User: The target is a thermonuclease family protein from Shewanella.

Target sequence: MITGAHAVDSGIITVKKVVSVYDGDTFRAILPNETKDQKIRVRGVDTPEIKGQCSYEKDAALRARDFTKSLLMNAKVIQLSDVGEEKYHRVLAKVTIDGVDLANTLISEGLGRQWKGRRESWCVPVTH

Starting nanobody binder: EVQLVESGGGVVQPGRSLRLSCAASGFTIRHYYMHWVRQAPGKGLEWIGNIFSGGNTNYNPSLKSLVTISRDDSTNTLYLQMNSLRAEDTAIYYCARIRAADVYGGRLGAGSWGKGTLVTVSS

The two are predicted to dock like this:
Amino acid sequence: MITGAHAVDSGIITVKKVVSVYDGDTFRAILPNETKDQKIRVRGVDTPEIKGQCSYEKDAALRARDFTKSLLMNAKVIQLSDVGEEKYHRVLAKVTIDGVDLANTLISEGLGRQWKGRRESWCVPVTH
Amino acid sequence: EVQLVESGGGVVQPGRSLRLSCAASGFTIRHYYMHWVRQAPGKGLEWIGNIFSGGNTNYNPSLKSLVTISRDDSTNTLYLQMNSLRAEDTAIYYCARIRAADVYGGRLGAGSWGKGTLVTVSS
Repeated sequence: MITGAHAVDSGIITVKKVVSVYDGDTFRAILPNETKDQKIRVRGVDTPEIKGQCSYEKDAALRARDFTKSLLMNAKVIQLSDVGEEKYHRVLAKVTIDGVDLANTLISEGLGRQWKGRRESWCVPVTH
Repeated sequence: EVQLVESGGGVVQPGRSLRLSCAASGFTIRHYYMHWVRQAPGKGLEWIGNIFSGGNTNYNPSLKSLVTISRDDSTNTLYLQMNSLRAEDTAIYYCARIRAADVYGGRLGAGSWGKGTLVTVSS
């Protein structure tokens, strides 16, 4: 039997309830054994900001938020892994929805960009 | 590898109904916008509609009363139900995975497409 399964299980948190979705890469959720919600930042992706600098970014942010909200609200299982803490006590985590990575889904849909350690402007035209 | 395989096409009489299937592999269709598009002989591509994670659908307004898009997540299969078929519904029908960003930008041809299934509506 594979002993590595215990280590994987110890690093995985199953979300109890999604409370709200702020934007494409940030939401609030209640985690096991907690009554207060936590702010979850999706590791590995950057999405446009709701309060962005231009109308394109603001519109793109709403599309990314609605996409993430639909996936989270209709999910059977939401799991967090690679859990860490960011500034302002956000939970930084890899988010898996029904076995599928949220960051990769956002990137593949053109709604987010791979996070490279800094935020790049969303007010420069993105061509496809 | 993303693969999309349409089936269920054929010759059908006017006024009848037909259900097309699209078997998807290499990804989980529930997590992506999935689309049906058709191309009649000698014409361009016509978007039929799409479906997303919660089962919500959007339709081409000109076709909305004639079609229904559904999905079976357990078999990773997309469906197109067409009713009251007319001769002008003769076309090759495609299923496609088109990025949300490309849909908003009107770039339907940028996605992953099946090979299509021919529907011929004739007496």

Every structure and outcome here is predicted, and none comes from measurement.

The first step is H31W/G54Q. Binder H31, in CDR1, rests against target L71, I97 and V100, while G54, in CDR2, grazes S70 and N74. Does this version bind better than the start?

Expert: No, predicted binding declines, and no reliable pose emerges. Tryptophan may be too large for that hydrophobic patch, or the loop may need glycine's flexibility. The start remains the working design.

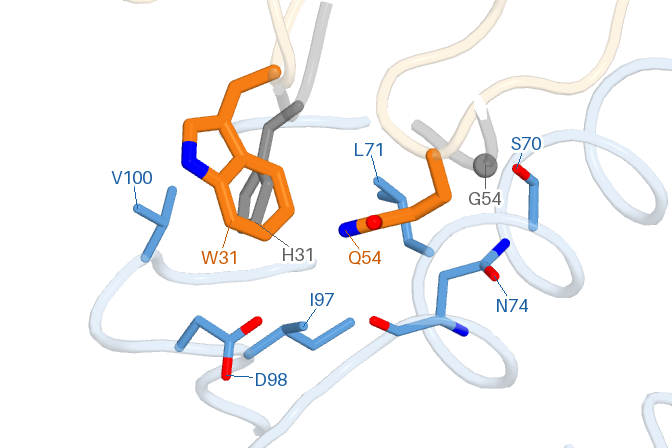
H31W/G54Q, with old side chains gray, new ones orange, and target residues including S70, L71, I97 and V100 blue. The close-ups each come from a single predicted structure, whose polar contacts are dashed; the description keeps to bonds found in a majority of the models.

User: Binder R99, in CDR3, lies against target S108 and E109. Would you expect R99F to destabilise the complex?

Expert: Yes, the complex is likely destabilised, so the change is dropped. The binder's placement becomes uncertain, perhaps because a rigid aromatic ring fits poorly against these polar helix residues.

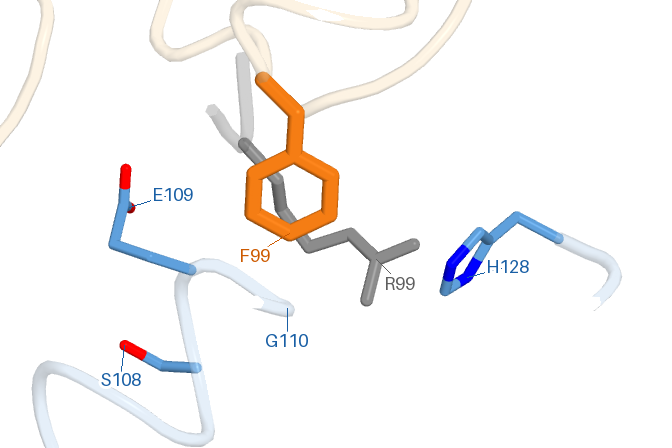
R99F overlaid on the earlier pose, beside target S108 and E109.

User: Binder F52, in CDR2, contacts target F67, S70 and L71, and R107, in CDR3, brushes H128. Does F52Y/R107S help or hurt?

Expert: Neither, by prediction, so the working design stays. The pose shifts: Y52 keeps only L71, and S107 has no stable contact. Binder Y104 gains target L111, but binder R30 loses its salt bridge to D98, and H31 leaves L71 and I97. Gains and losses may offset each other.

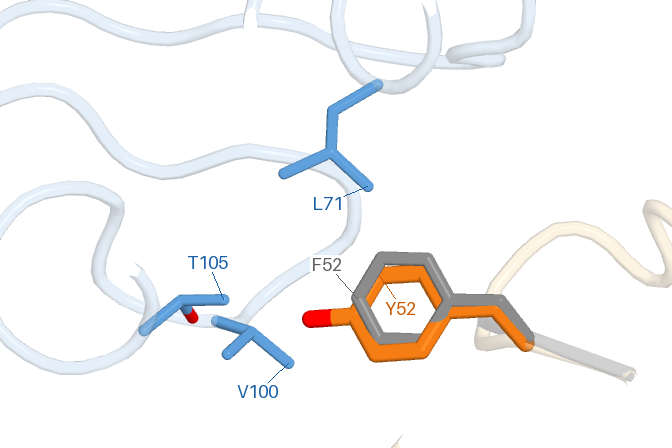
F52Y near target L71, V100 and T105, with the old binder overlaid on the new pose.

User: Binder Y33, in CDR1, leans on target F67, and R99 on S108 and E109. With Y33R/R99Q, does the binder hold on any differently?

Expert: Yes, it is predicted to lose hold, and the pair is discarded. No clear pose results. Losing the aromatic partner of F67 could matter, though the two effects cannot be separated.

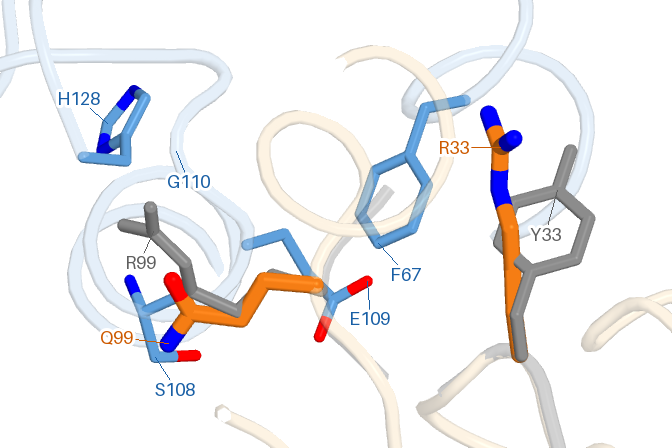
Y33R/R99Q overlaid on the earlier pose, beside target F67, S108 and E109.

User: Binder I98 only skims target E109, next to R99's contacts with S108 and E109. Does I98L/R99N improve binding over the working design?

Expert: No, computed binding declines, so neither change stays. The contacts are uncertain, but different branching at 98 and a short polar side chain at 99 might reshape the base of CDR3.

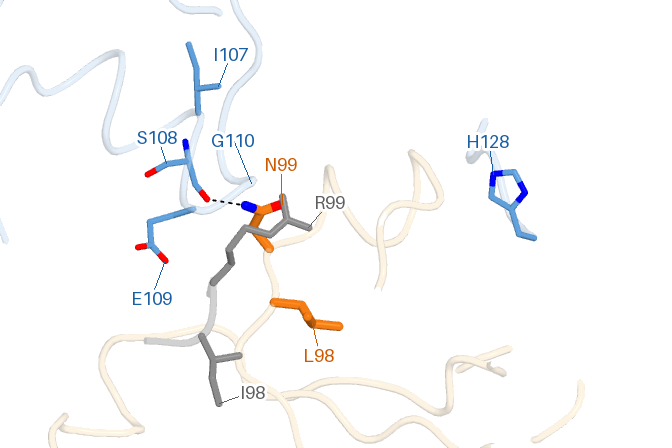
I98L/R99N beside target I107, S108, E109 and G110.

User: Binder A100 touches target L111 and hydrogen-bonds to E109 through its backbone, while R107 grazes H128. Should A100W/R107L destabilise the complex?

Expert: Yes, it likely does, and the pair is left out. There is no dependable pose. Tryptophan may not fit where the backbone approaches the target so closely, although R107L could contribute.

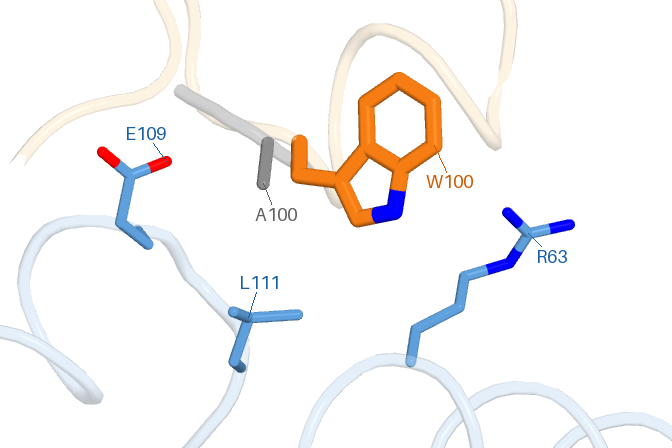
A100W beside target R63, E109 and L111.

User: In CDR3, binder R99 meets target S108 and E109, and Y104 lies against R63. Does R99W/Y104P help or hurt?

Expert: It hurts in the prediction and is not kept. The pose is unresolved. Bulk at 99 is one possible cause, and another is proline removing the ring beside R63 while constraining the loop.

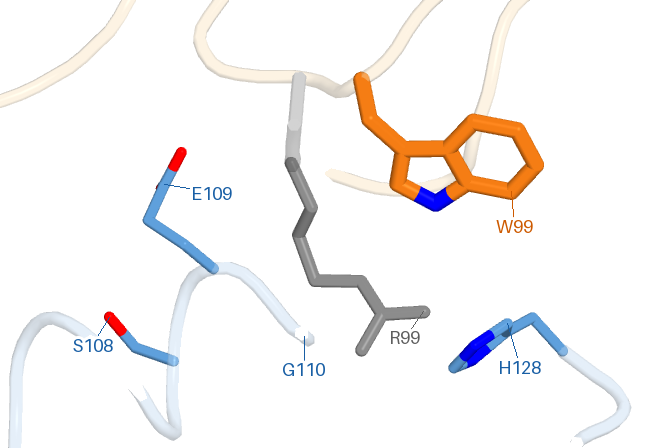
R99W overlaid on the earlier pose, near target S108, E109 and H128.

User: R99Y/Y104R replaces those same partners of target S108, E109 and R63. Does the binder's hold change?

Expert: Yes, its modelled hold weakens, so the working design stands. No trustworthy placement appears. Arginine at 104 might repel target R63, and tyrosine may fit poorly at 99.

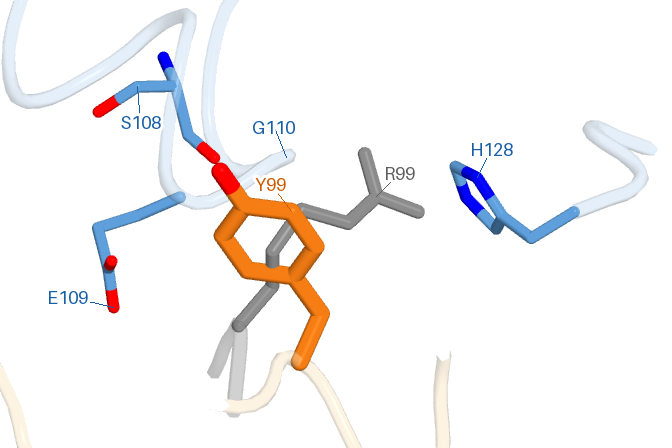
R99Y overlaid on the earlier pose, near target S108, E109 and G110.

User: Binder D102, in CDR3, has no lasting contact with the target. Does D102R improve binding?

Expert: No, predicted binding falls, and D102 stays. The pose becomes uncertain, and direct contacts do not explain the loss. Aspartate may support the loop's shape or charge balance.

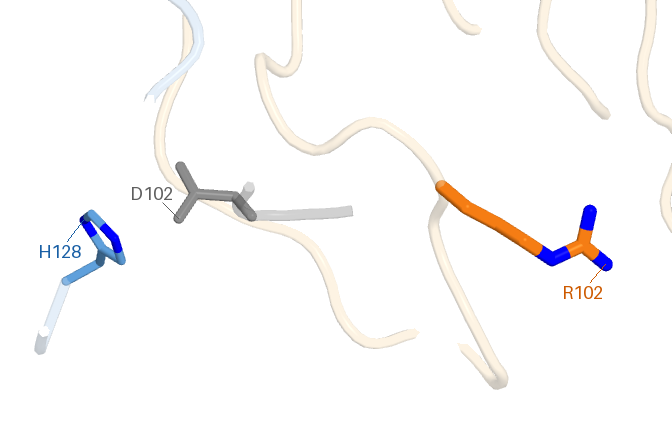
D102R overlaid on the earlier pose, with target H128.

User: Binder R30, in CDR1, forms a salt bridge with target loop residue D98, while R99 adjoins S108 and E109. Would R30H/R99L destabilise the complex?

Expert: Yes, lower stability is expected, and both changes are dropped. No convincing pose remains. Histidine, shorter and mostly neutral, probably cannot keep the salt bridge, but leucine may share the blame.

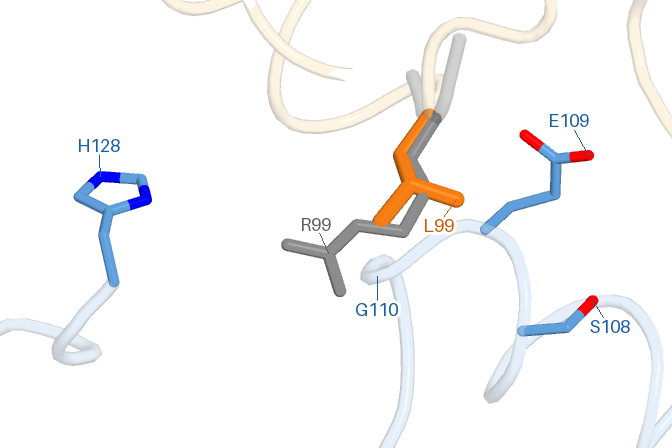
R99L beside target S108, E109 and G110.

User: Binder F52 covers target helix residues F67, S70 and L71, whereas D102 has no regular partner. Does F52V/D102L help or hurt?

Expert: It is predicted to hurt, so it is set aside. The new contacts are unclear. Valine may be too small to cover the helix, and removing D102 may carry its own cost.

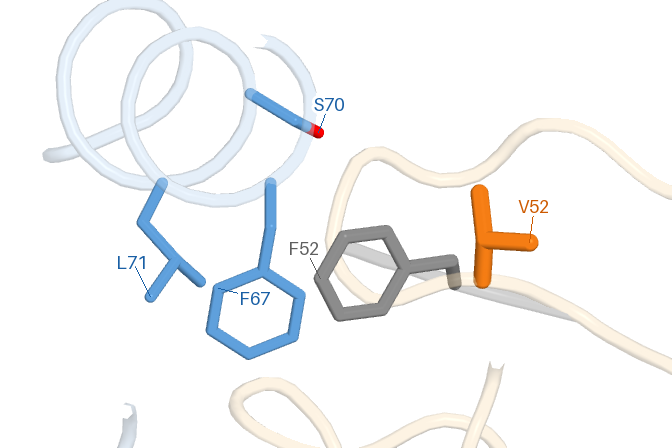
F52V overlaid on the earlier pose, beside target F67, S70 and L71.

User: Binder Y32, in CDR1, sits against target T105 and E109. If we swap in Y32R, does the binder hold on differently?

Expert: Yes, it is predicted to hold on better, and Y32R joins the working design. R32 gives up T105 but still touches E109, adding a salt bridge to it and a hydrogen bond to S108. A long, positive side chain appears to suit this acidic, polar stretch of helix.

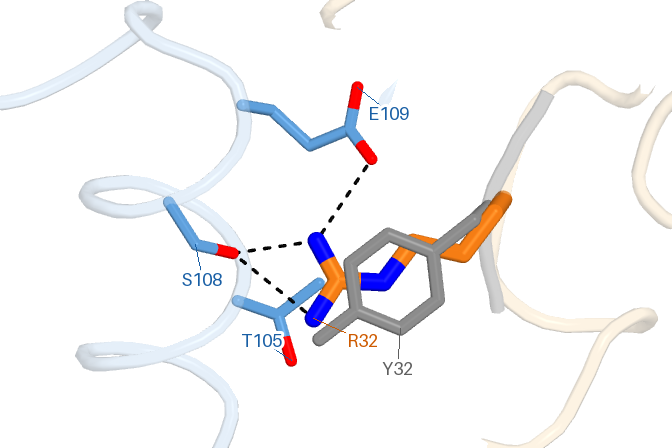
Y32R beside target T105, S108 and E109.

User: Binder H31 nestles against target L71, I97 and V100. Does H31N improve binding over the new working design?

Expert: No, predicted binding is on a par, so H31 stays. N31 keeps only V100, and the pose shifts. Binder Y33 gains a backbone hydrogen bond to target E109, F52 trades F67 for T105, and R99 reaches G110. Binder R30 loses its salt bridge to D98, and R32 its hydrogen bond to S108. These exchanges may roughly cancel.

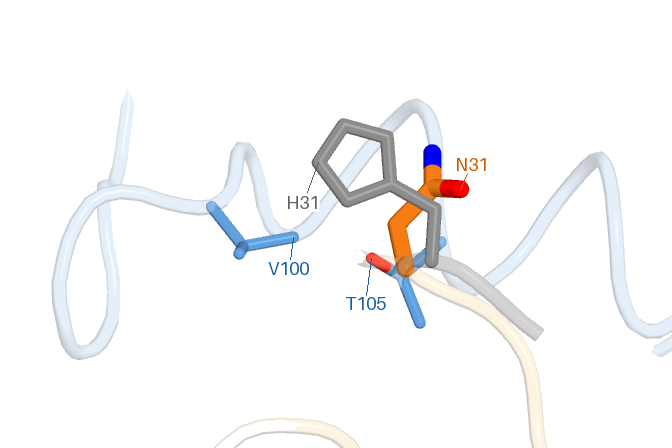
H31N near target V100 and T105, with the old binder overlaid on the new pose.

User: Binder Y33 contacts target F67, and R99 contacts S108 and E109. Would you expect Y33F/R99P to destabilise the complex?

Expert: No, the complex is likely stabilised, and both changes carry forward. F33 touches F67, L71 and E109, with a hydrogen bond from its backbone to E109, and P99 rests on E109. Removing the hydroxyl may suit the hydrophobic surface, while compact proline may brace CDR3 as the other replacements could not. Neither change is tested alone, and having R32 beside E109 might also make R99 easier to replace.

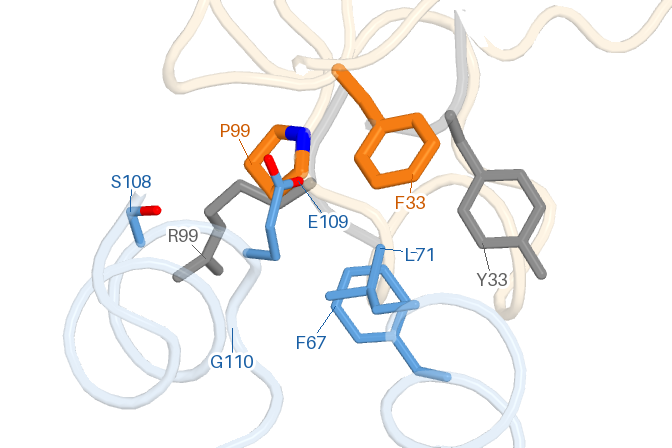
Y33F/R99P beside target F67, L71, S108 and E109.

User: Binder N56, in CDR2, lightly touches target N74, and G105, in CDR3, just reaches R63. Does N56S/G105W help or hurt?

Expert: It helps predicted binding, and both enter the working design. S56 has no persistent contact, but W105 lies against target Y56 and V126, and binder Y104 also gains Y56. The large ring plausibly buries surface that glycine left exposed, though a contribution from N56S cannot be excluded.

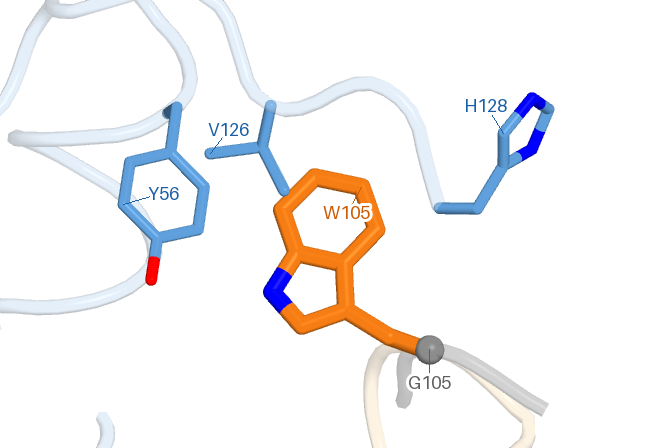
G105W near target Y56, V126 and H128, with the old binder overlaid on the new pose.

User: Binder R32 bonds with target S108 and E109, and F52 lies on F67, S70 and L71. Does R32Y/F52W alter the binder's hold?

Expert: Yes, its predicted hold is far weaker, and the pair is rejected. Y32 returns to T105 and E109 without the salt bridge or hydrogen bond. W52 keeps F67 and S70 but trades L71 for D66. Binder F33 regains a backbone hydrogen bond to E109 that the working design lacks. Losing R32 probably costs binding, given its earlier benefit, and tryptophan may add to the damage.

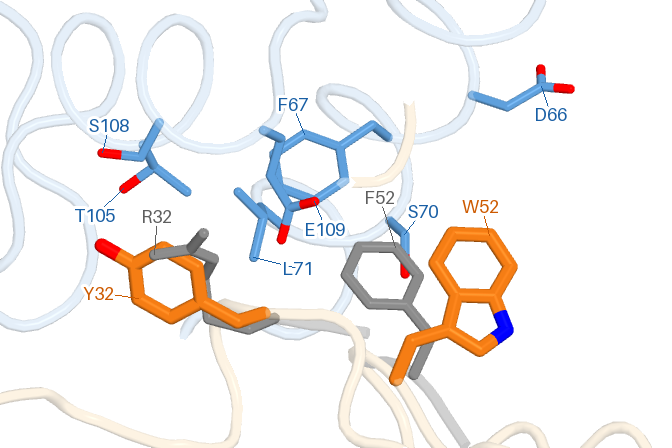
R32Y/F52W beside target D66, F67, S70, L71, T105, S108 and E109.

User: Which design is best overall?

Expert: The one carrying Y32R/Y33F/N56S/R99P/G105W. It is predicted to bind far better than the start, with a confidently modelled interface.

Final sequence: EVQLVESGGGVVQPGRSLRLSCAASGFTIRHRFMHWVRQAPGKGLEWIGNIFSGGSTNYNPSLKSLVTISRDDSTNTLYLQMNSLRAEDTAIYYCARIPAADVYWGRLGAGSWGKGTLVTVSS

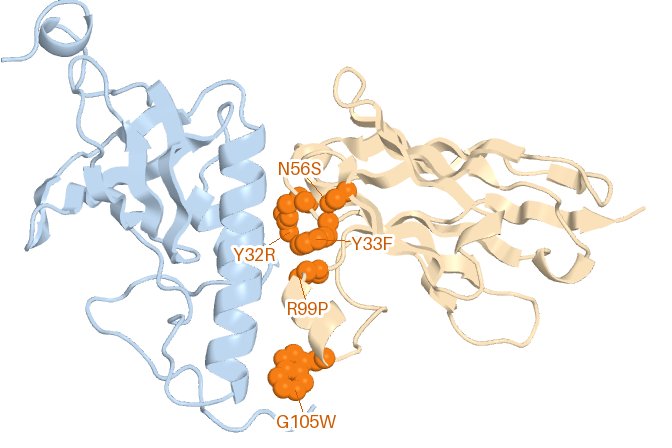
The whole final complex, with the target pale blue, the binder pale orange, and side chains that differ from the start as orange spheres.

User: What does this target want from a binder?

Expert: The predictions favor arginines facing its acidic residues: binder R30 at target D98, and R32 at E109 and S108. On the hydrophobic surface they favor moderately sized rings, with binder H31 against L71, I97 and V100, F33 against F67, and F52 across F67, S70 and L71. Nearby, binder S53 hydrogen-bonds with target S70. Asparagine at 31, or tyrosine at 52 together with R107S, is tolerated but shifts the pose without gain.

In CDR3 they favor proline at 99, at least alongside R32 and F33, and small residues at 100 and 101, where the alanine backbones hydrogen-bond to target E109. Aromatic side chains extend the interface, with binder Y104 on target Y56 and R63, and W105 on Y56 and V126.

The predictions argue most directly against phenylalanine at 99, arginine at 102 and a return to tyrosine at 32. With less certainty, because the changes come in pairs, they also disfavor tryptophan at 31, 52 or 100, the other non-proline replacements tried at 99, and removing the rings at 33, 52 or 104.